# Side-chain recognition between a minibinder and a ribosome hibernation promoting factor

The target was the ribosome hibernation promoting factor of Candidatus Marinimicrobia, possibly a single domain of it: MFTGRHIPGPVDRINPITRTEATMRVEITARHLNVSDKMKQYVQDELNRLTKVFERIIDIHVIIEDAEAGQVKTELIVNVPGKTLTVEEKSRELTKAIDQVVGKMVRQLKKYKDKFKE

The starting design was a helical minibinder of 93 residues: DKDREEDIRALRAFLREDEDDPRRYRRKAMDYVMLMAYFAKKDHGEEGVSPGLRKLLAFVREHAEKLRRGDREAIREVKRLIRELIRELEAEQ

Folding the sequences together gives this model.
């Protein structure tokens, strides 16, 4: 009867202030193509990697558009205090393009974060 | 339930092949299958990837270029695997 009583502990609720789950300002813009709900959720999951690298992200904008030869172009724009960081990729699969731009942005955020260490 | 019904609807749409650009269509189908596997693993671990989904994913990965350019035999096989996966999904709770 009670199969769901092993609820995850307070860790899942430890960061209401950071708003790292679906509450961070994220905008997905799709130009000339449709993006499924499953894809939107995948994008959200990948963007969580960015907030773990740099907590002071102001907002994130993902621009997805159709490109020549059946490719898709993805641009990722991340606003942080004092700077806007931008990366983009093309791929034959949208999932690959998303993985690639998120990976590039992680690297850029780490470099930006290191500037605060002095 | 909602996710299963949505998946069946999406998979049936791929069977109809109703895109003007076959490269765009194949991209959508390949992305969707990869996403199904991603969420199955996330929610239930490796065991969450059903036999039908595993076969379909393996085929689309191995034959991605053939599918992208519209190879008729590859498309026929993908459709057969999609129908098999739909039957698995319909047989579940």
């Amino acid at each position: 009867m009670f199969t769901g009583r092993h609820i995850p502990g307070p860790v899942d609720r430890i960061n209401p202030i950071t708003r790292t789950e679906a509450t961070m300002r994220v905008e997905i813009t799709a130009r000339h193509l449709n993006v499924s709900d499953k894809m939107k959720q995948y994008v959200q999951d990948e963007l969580n990697r960015l907030t773990k690298v740099f907590e002071r992200i102001i907002d994130i904008h993902v621009i997805i558009e159709d490109a020549e030869a059946g490719q898709v172009k993805t641009e990722l724009i991340v606003n942080v205090p004092g700077k806007t960081l931008t990366v983009e990729e093309k791929s034959r699969e949208l999932t690959k393009a998303i993985d690639q731009v998120v990976g590039k942005m992680v690297r850029q955020l780490k470099k930006y974060k290191d500037k605060f260490k002095e | 339930d909602k996710d299963r019904e949505e998946d069946i609807r999406a998979l049936r749409a791929f069977l109809r092949e109703d895109e003007d650009d076959p490269r765009r269509y194949r991209r959508k189908a390949m992305d969707y299958v990869m996403l199904m596997a991603y969420f199955a693993k996330k929610d239930h671990g490796e065991e969450g990837v059903s036999p039908g989904l595993r076969k379909l994913l393996a085929f689309v990965r191995e034959h991605a270029e053939k599918l992208r350019r519209g190879d008729r035999e590859a498309i026929r096989e993908v459709k057969r695997l999609i129908r098999e996966l739909i039957r698995e999904l319909e047989a579940e709770q």

The site on the target comprised a helical face (D37, K38, M39, Q41, Y42 and D45), a turn between strands (D66 to V72), and a loop leading into another helix (R92 to T95). The binder lay against it mainly through helix 2, with helices 1 and 3 at the edges.

Binding was never measured; all structures and effects described here were computed. Each round altered the parent sequence, meaning the best design up to that point. Substitutions always refer to the binder.

## Round 1: L35Y

L35, on binder helix 2, rested against target K38, M39, Y42 and T95. As a result of L35Y, predicted affinity fell sharply, and the parent was kept. The variant could not be placed on the target with confidence. A rigid, hydroxyl-bearing ring was probably too bulky for the space among these residues.

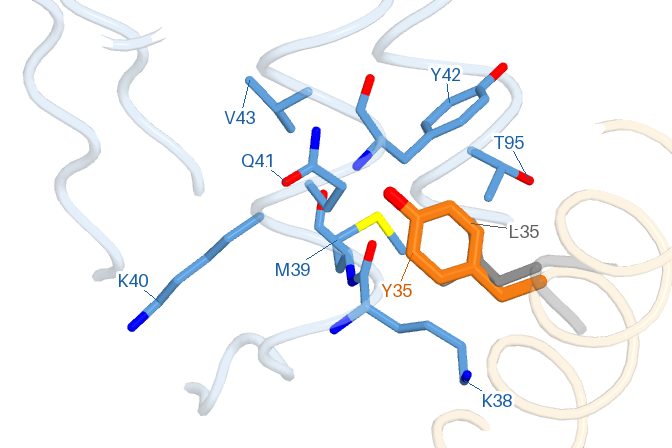
L35Y overlaid on the parent's pose near target K38, M39, Y42 and T95, with the old side chain gray, the new one orange and target residues blue. Dashes in these pictures mark polar contacts in a single prediction; the text counts only contacts that most of the models share.

## Round 2: D3E and R68Y

D3, on binder helix 1, had no stable contact, while R68, on helix 3, lay against the like-charged target R92. Relative to the parent sequence, the pair was predicted to favor complex formation, and both substitutions were carried forward.

E3 formed a salt bridge with target K38. Y68 still packed against R92 and added a hydrogen bond to the backbone of target A69. Glutamate's longer reach and the removal of a charge repulsion could each have helped, but neither was tested alone.

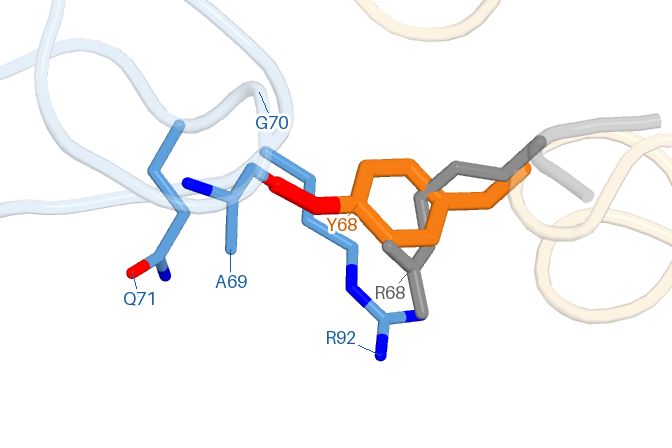
R68Y beside target A69, G70, Q71 and R92.

## Round 3: L35V

Valine replaced the leucine nestled among target K38, M39, Y42 and T95. The complex was expected to be about as strong as before, and the parent stayed. V35 lost T95 but held the other contacts, while binder Y32 gained one with target S36. A compact hydrophobic group apparently sufficed here.

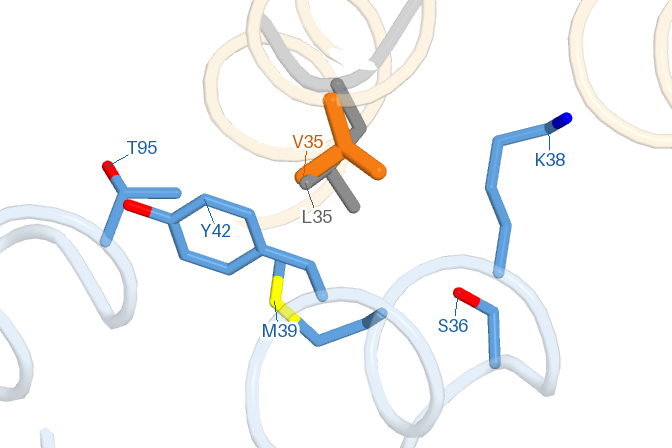
L35V among target S36, K38, M39, Y42 and T95.

## Round 4: L35M

The same leucine, packed against the target's helical face and T95, was exchanged for methionine. When L35M was introduced, the modelled complex was far weaker, and the substitution was dropped. No reliable binding arrangement emerged. Since valine had been tolerated, hydrophobicity alone seemed insufficient, and the longer, unbranched chain may have fitted poorly.

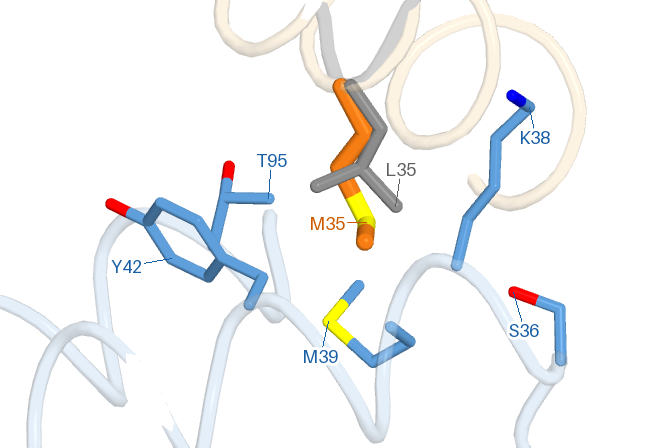
L35M overlaid on the parent's pose near target K38, M39, Y42 and T95.

## Round 5: D7S and F39V

On binder helix 1, D7 formed a salt bridge with target K38; on helix 2, F39 covered target K38, Q41 and Y42. With both substitutions, predicted affinity decreased steeply, so the parent was retained. The variant's position on the target was uncertain. Losing a charge partner and an aromatic cover for the same lysine may have been responsible, though their shares could not be separated.

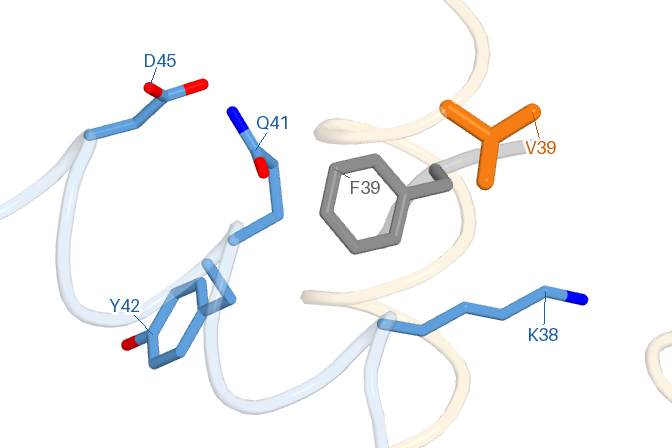
F39V near target K38, Q41, Y42 and D45.

## Round 6: L35I

Here binder L35, in contact with target K38, M39, Y42 and T95, gave way to its isomer. Compared with the parent, L35I seemed to disfavor the modelled complex and was not kept.

I35 lost T95, and the binder shifted. Binder D31 no longer packed against target M39 and E93, although new contacts arose elsewhere, including binder R61 with E93. Valine had also lost T95, without evident cost, so the likelier cause was shape: isoleucine's additional carbon may have nudged the helix out of position.

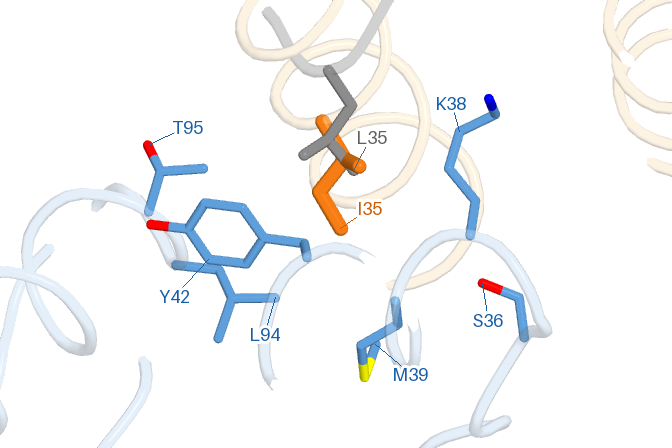
L35I among target K38, M39, Y42, L94 and T95.

## Round 7: R27L

R27, on binder helix 2, formed a salt bridge with target D66, hydrogen-bonded to the backbone of G70 and Q71, and lay along V72, R92 and E93. R27L was expected to weaken the complex, and the parent stood. L27 touched only R92, and binder R23 lost target A69. Leucine offered some nonpolar surface but presumably could not replace a long side chain whose charged tip donates hydrogen bonds.

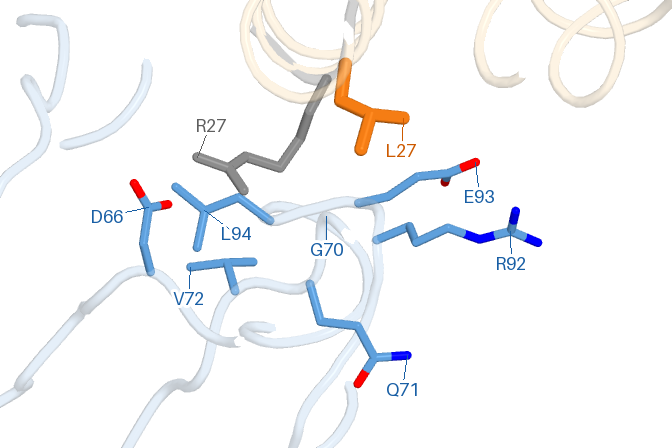
R27L near target D66, G70, Q71, V72, R92 and E93.

## Round 8: M34F

M34, on binder helix 2, only grazed target T95. When M34F was introduced, the predicted complex was tighter, and this variant became the parent. F34 packed against both Y42 and T95 of the target. The broad ring probably filled space that methionine had left open between the two helices.

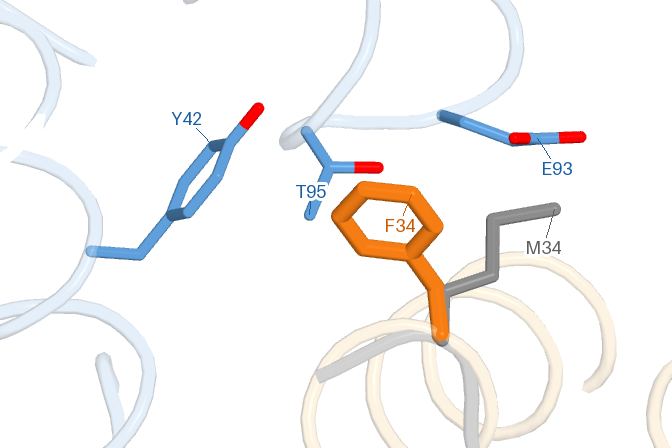
M34F beside target Y42, E93 and T95.

## Round 9: D31N

D31, on binder helix 2, sat against target M39, E93, L94 and T95, close to the like charge of E93. It hydrogen-bonded to the backbone of L94 and T95 and to the T95 side chain. As a result of D31N, computed affinity dropped greatly, and aspartate was retained.

No dependable pose was found. Backbone NH groups at the start of a helix are good partners for a carboxylate. Asparagine, though similar in size, removes the charge and swaps an acceptor for a donor, which likely outweighed any relief of repulsion.

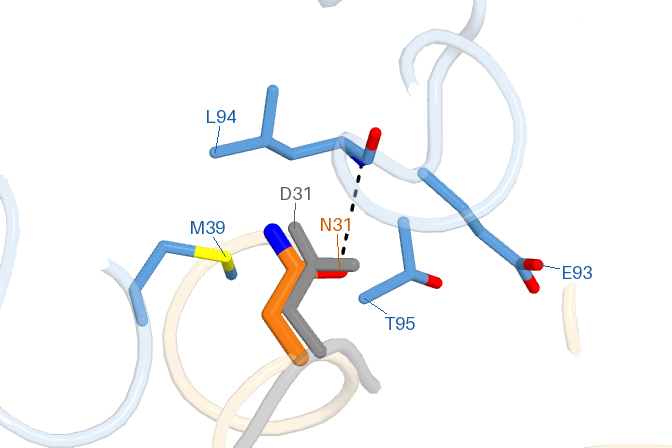
D31N near target M39, E93, L94 and T95.

## Round 10: R27P

Proline replaced the binder arginine that linked target D66, the G70–Q71 backbone, V72, R92 and E93. Relative to the parent, R27P was predicted to disfavor association and was set aside.

P27 made no lasting contact, and the binder moved. Its R24 lost the salt bridge to target D66, while its R61 gained one to target E93. Proline may have strained the helix, but the missing arginine contacts could explain the decline, as with leucine.

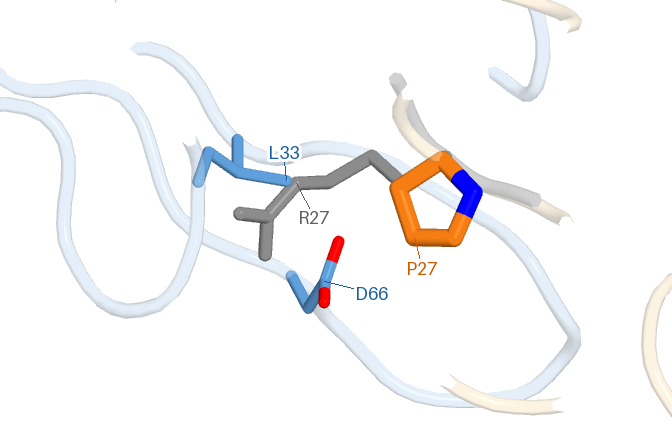
R27P near target L33 and D66, with the parent binder overlaid on the variant's pose.

## Round 11: D31S

Binder D31, hydrogen-bonded to target L94 and T95, was changed to serine. D31S was expected to weaken the complex severely, leaving the parent in place. Again the binder had no well-defined placement. A short, neutral hydroxyl presumably could not reproduce the aspartate's bonds, and together with D31N this pointed to a need for the carboxylate.

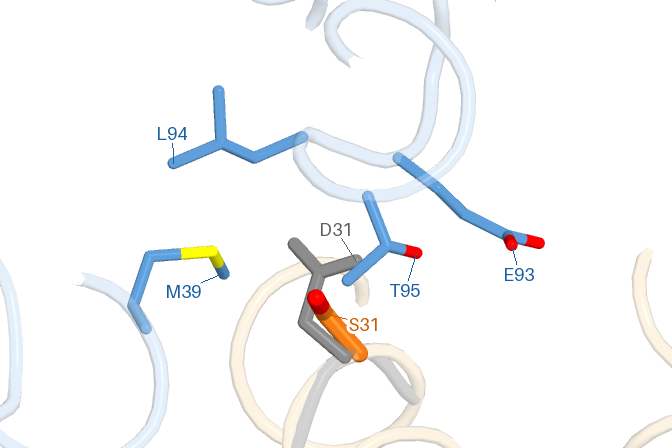
D31S overlaid on the parent's pose near target M39, E93, L94 and T95.

## Round 12: R23L

R23, early in binder helix 2, leaned on target A69. When R23L was introduced, the modelled complex was essentially no different, and the parent was kept. L23 touched A69 and G70, while binder Y68 traded its hydrogen bond to the A69 backbone for one to target E93. Unlike R27, this arginine seemed to supply mainly packing, which leucine could match.

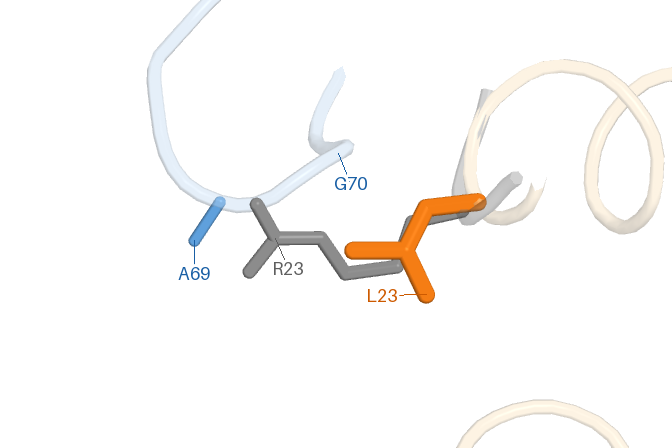
R23L beside target A69 and G70.

## Round 13: R27L and F39Y

Binder R27 held target D66 and the neighboring turn, and binder F39 lay over target K38, Q41 and Y42. As a result of the two substitutions, predicted affinity decreased sharply, and neither was adopted.

L27 had no stable contact. Y39 kept the ring's packing and added hydrogen bonds to target D45 and the backbone of Q41 and Y42, but binder Y38 lost its own bond to D45. The decline exceeded that for R27L alone, hinting that the tyrosines competed. However, the parent had changed since then, and F39Y was never isolated.

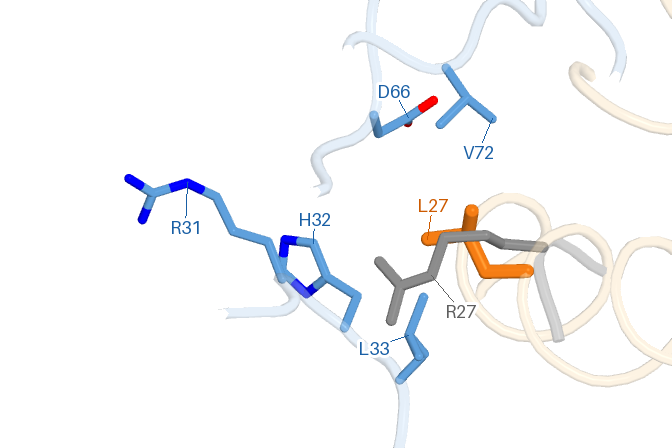
R27L near target R31, H32, L33, D66 and V72, with the parent binder overlaid on the variant's pose.

## Round 14: D7N and F39Q

Both binder residues met target K38, D7 through a salt bridge and F39 through packing that extended to Q41 and Y42. Against the parent, the pair was predicted to disfavor complex formation and was discarded. N7 kept a hydrogen bond to K38, whereas Q39 made no persistent contact. Either the lost charge or the lost aromatic surface could account for the result.

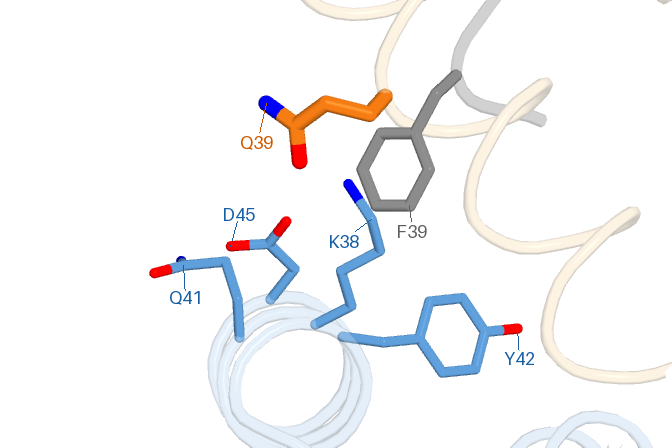
F39Q near target K38, Q41, Y42 and D45.

## Round 15: D7Q and F34Q

Binder D7 paired with target K38, and binder F34 packed against target Y42 and T95. Together, the substitutions were expected to weaken the complex greatly, so the parent remained.

Q7 had no regular partner, and binder Y32 lost its contact with K38. Q34 hydrogen-bonded to target E93 and T95 but no longer touched Y42. The new polar bonds apparently did not repay the combined loss of a salt bridge and ring packing.

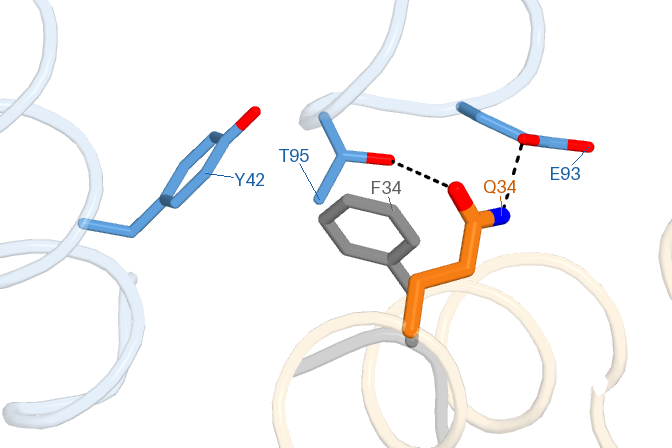
F34Q beside target Y42, E93 and T95.

## Round 16: A29V

A29, on binder helix 2, made no consistent contact with the target. When A29V was introduced, the computed complex was tighter, and the variant became the parent.

V29 did not engage the target either. However, binder R26 now packed against target R92 and formed a salt bridge with E93, and binder D31 no longer lay close to the charge of E93. Valine may have adjusted packing within the binder, but the contacts did not reveal how.

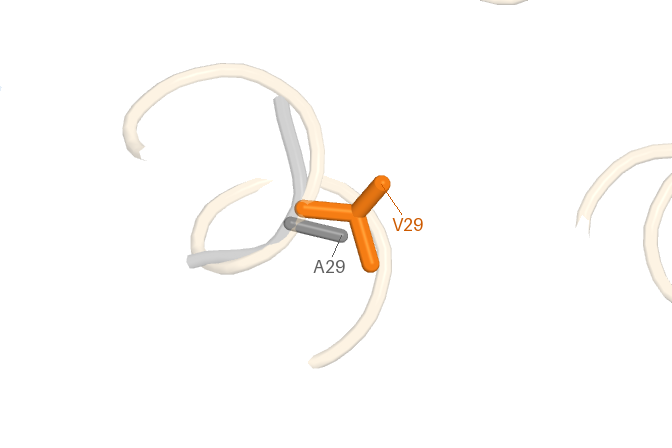
A29V, with no target residue close enough to be drawn.

## Round 17: R27A

Alanine replaced binder R27, which reached target D66, G70, Q71, V72, R92 and E93. As a result of R27A, predicted affinity decreased, and arginine was retained. A27 merely brushed R92, binder R26 lost its contacts with R92 and E93, and the repulsion between binder D31 and E93 returned. Since even this helix-friendly residue was unfavorable, the absent arginine side chain seemed the common cause at this position.

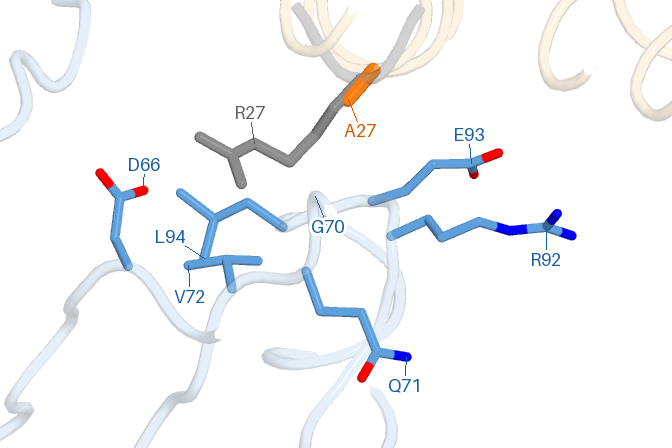
R27A near target D66, G70, Q71, V72, R92 and E93.

## The resulting design

The best design carried D3E, A29V, M34F and R68Y. It was predicted to bind far better than the starting design, with a confidently modelled interface.

Its sequence was: DKEREEDIRALRAFLREDEDDPRRYRRKVMDYVFLMAYFAKKDHGEEGVSPGLRKLLAFVREHAEKLYRGDREAIREVKRLIRELIRELEAEQ

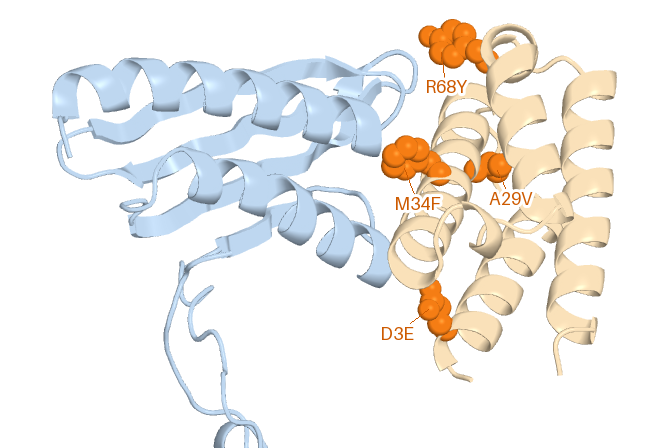
The whole final complex, with the target pale blue, the binder pale orange and side chains that differ from the start as orange spheres.

## What the target wants from a binder

The predictions favored an interface carried by binder helix 2, with two polar anchors. One was aspartate at position 31, bonding to target L94 and T95; both neutral replacements were very costly. The other was arginine at 27, joining target D66 to the G70–Q71 backbone, where leucine, proline and alanine all fell short.

Around target Y42, shape appeared decisive. Binder position 34 favored phenylalanine, while neighboring 35 accepted leucine or valine, but not isoleucine and still less methionine or tyrosine. Phenylalanine at 39 also seemed worth keeping, although it was only changed alongside other residues.

At the edges, the best prediction placed acids at binder positions 3 and 7 against target K38, and tyrosine at 68 against target R92, though none was tested singly. Position 23 tolerated arginine or leucine, and valine at 29 helped indirectly. Overall, the predictions argued against neutralizing the anchors, crowding position 35, or giving up salt bridges and aromatic packing for new hydrogen bonds.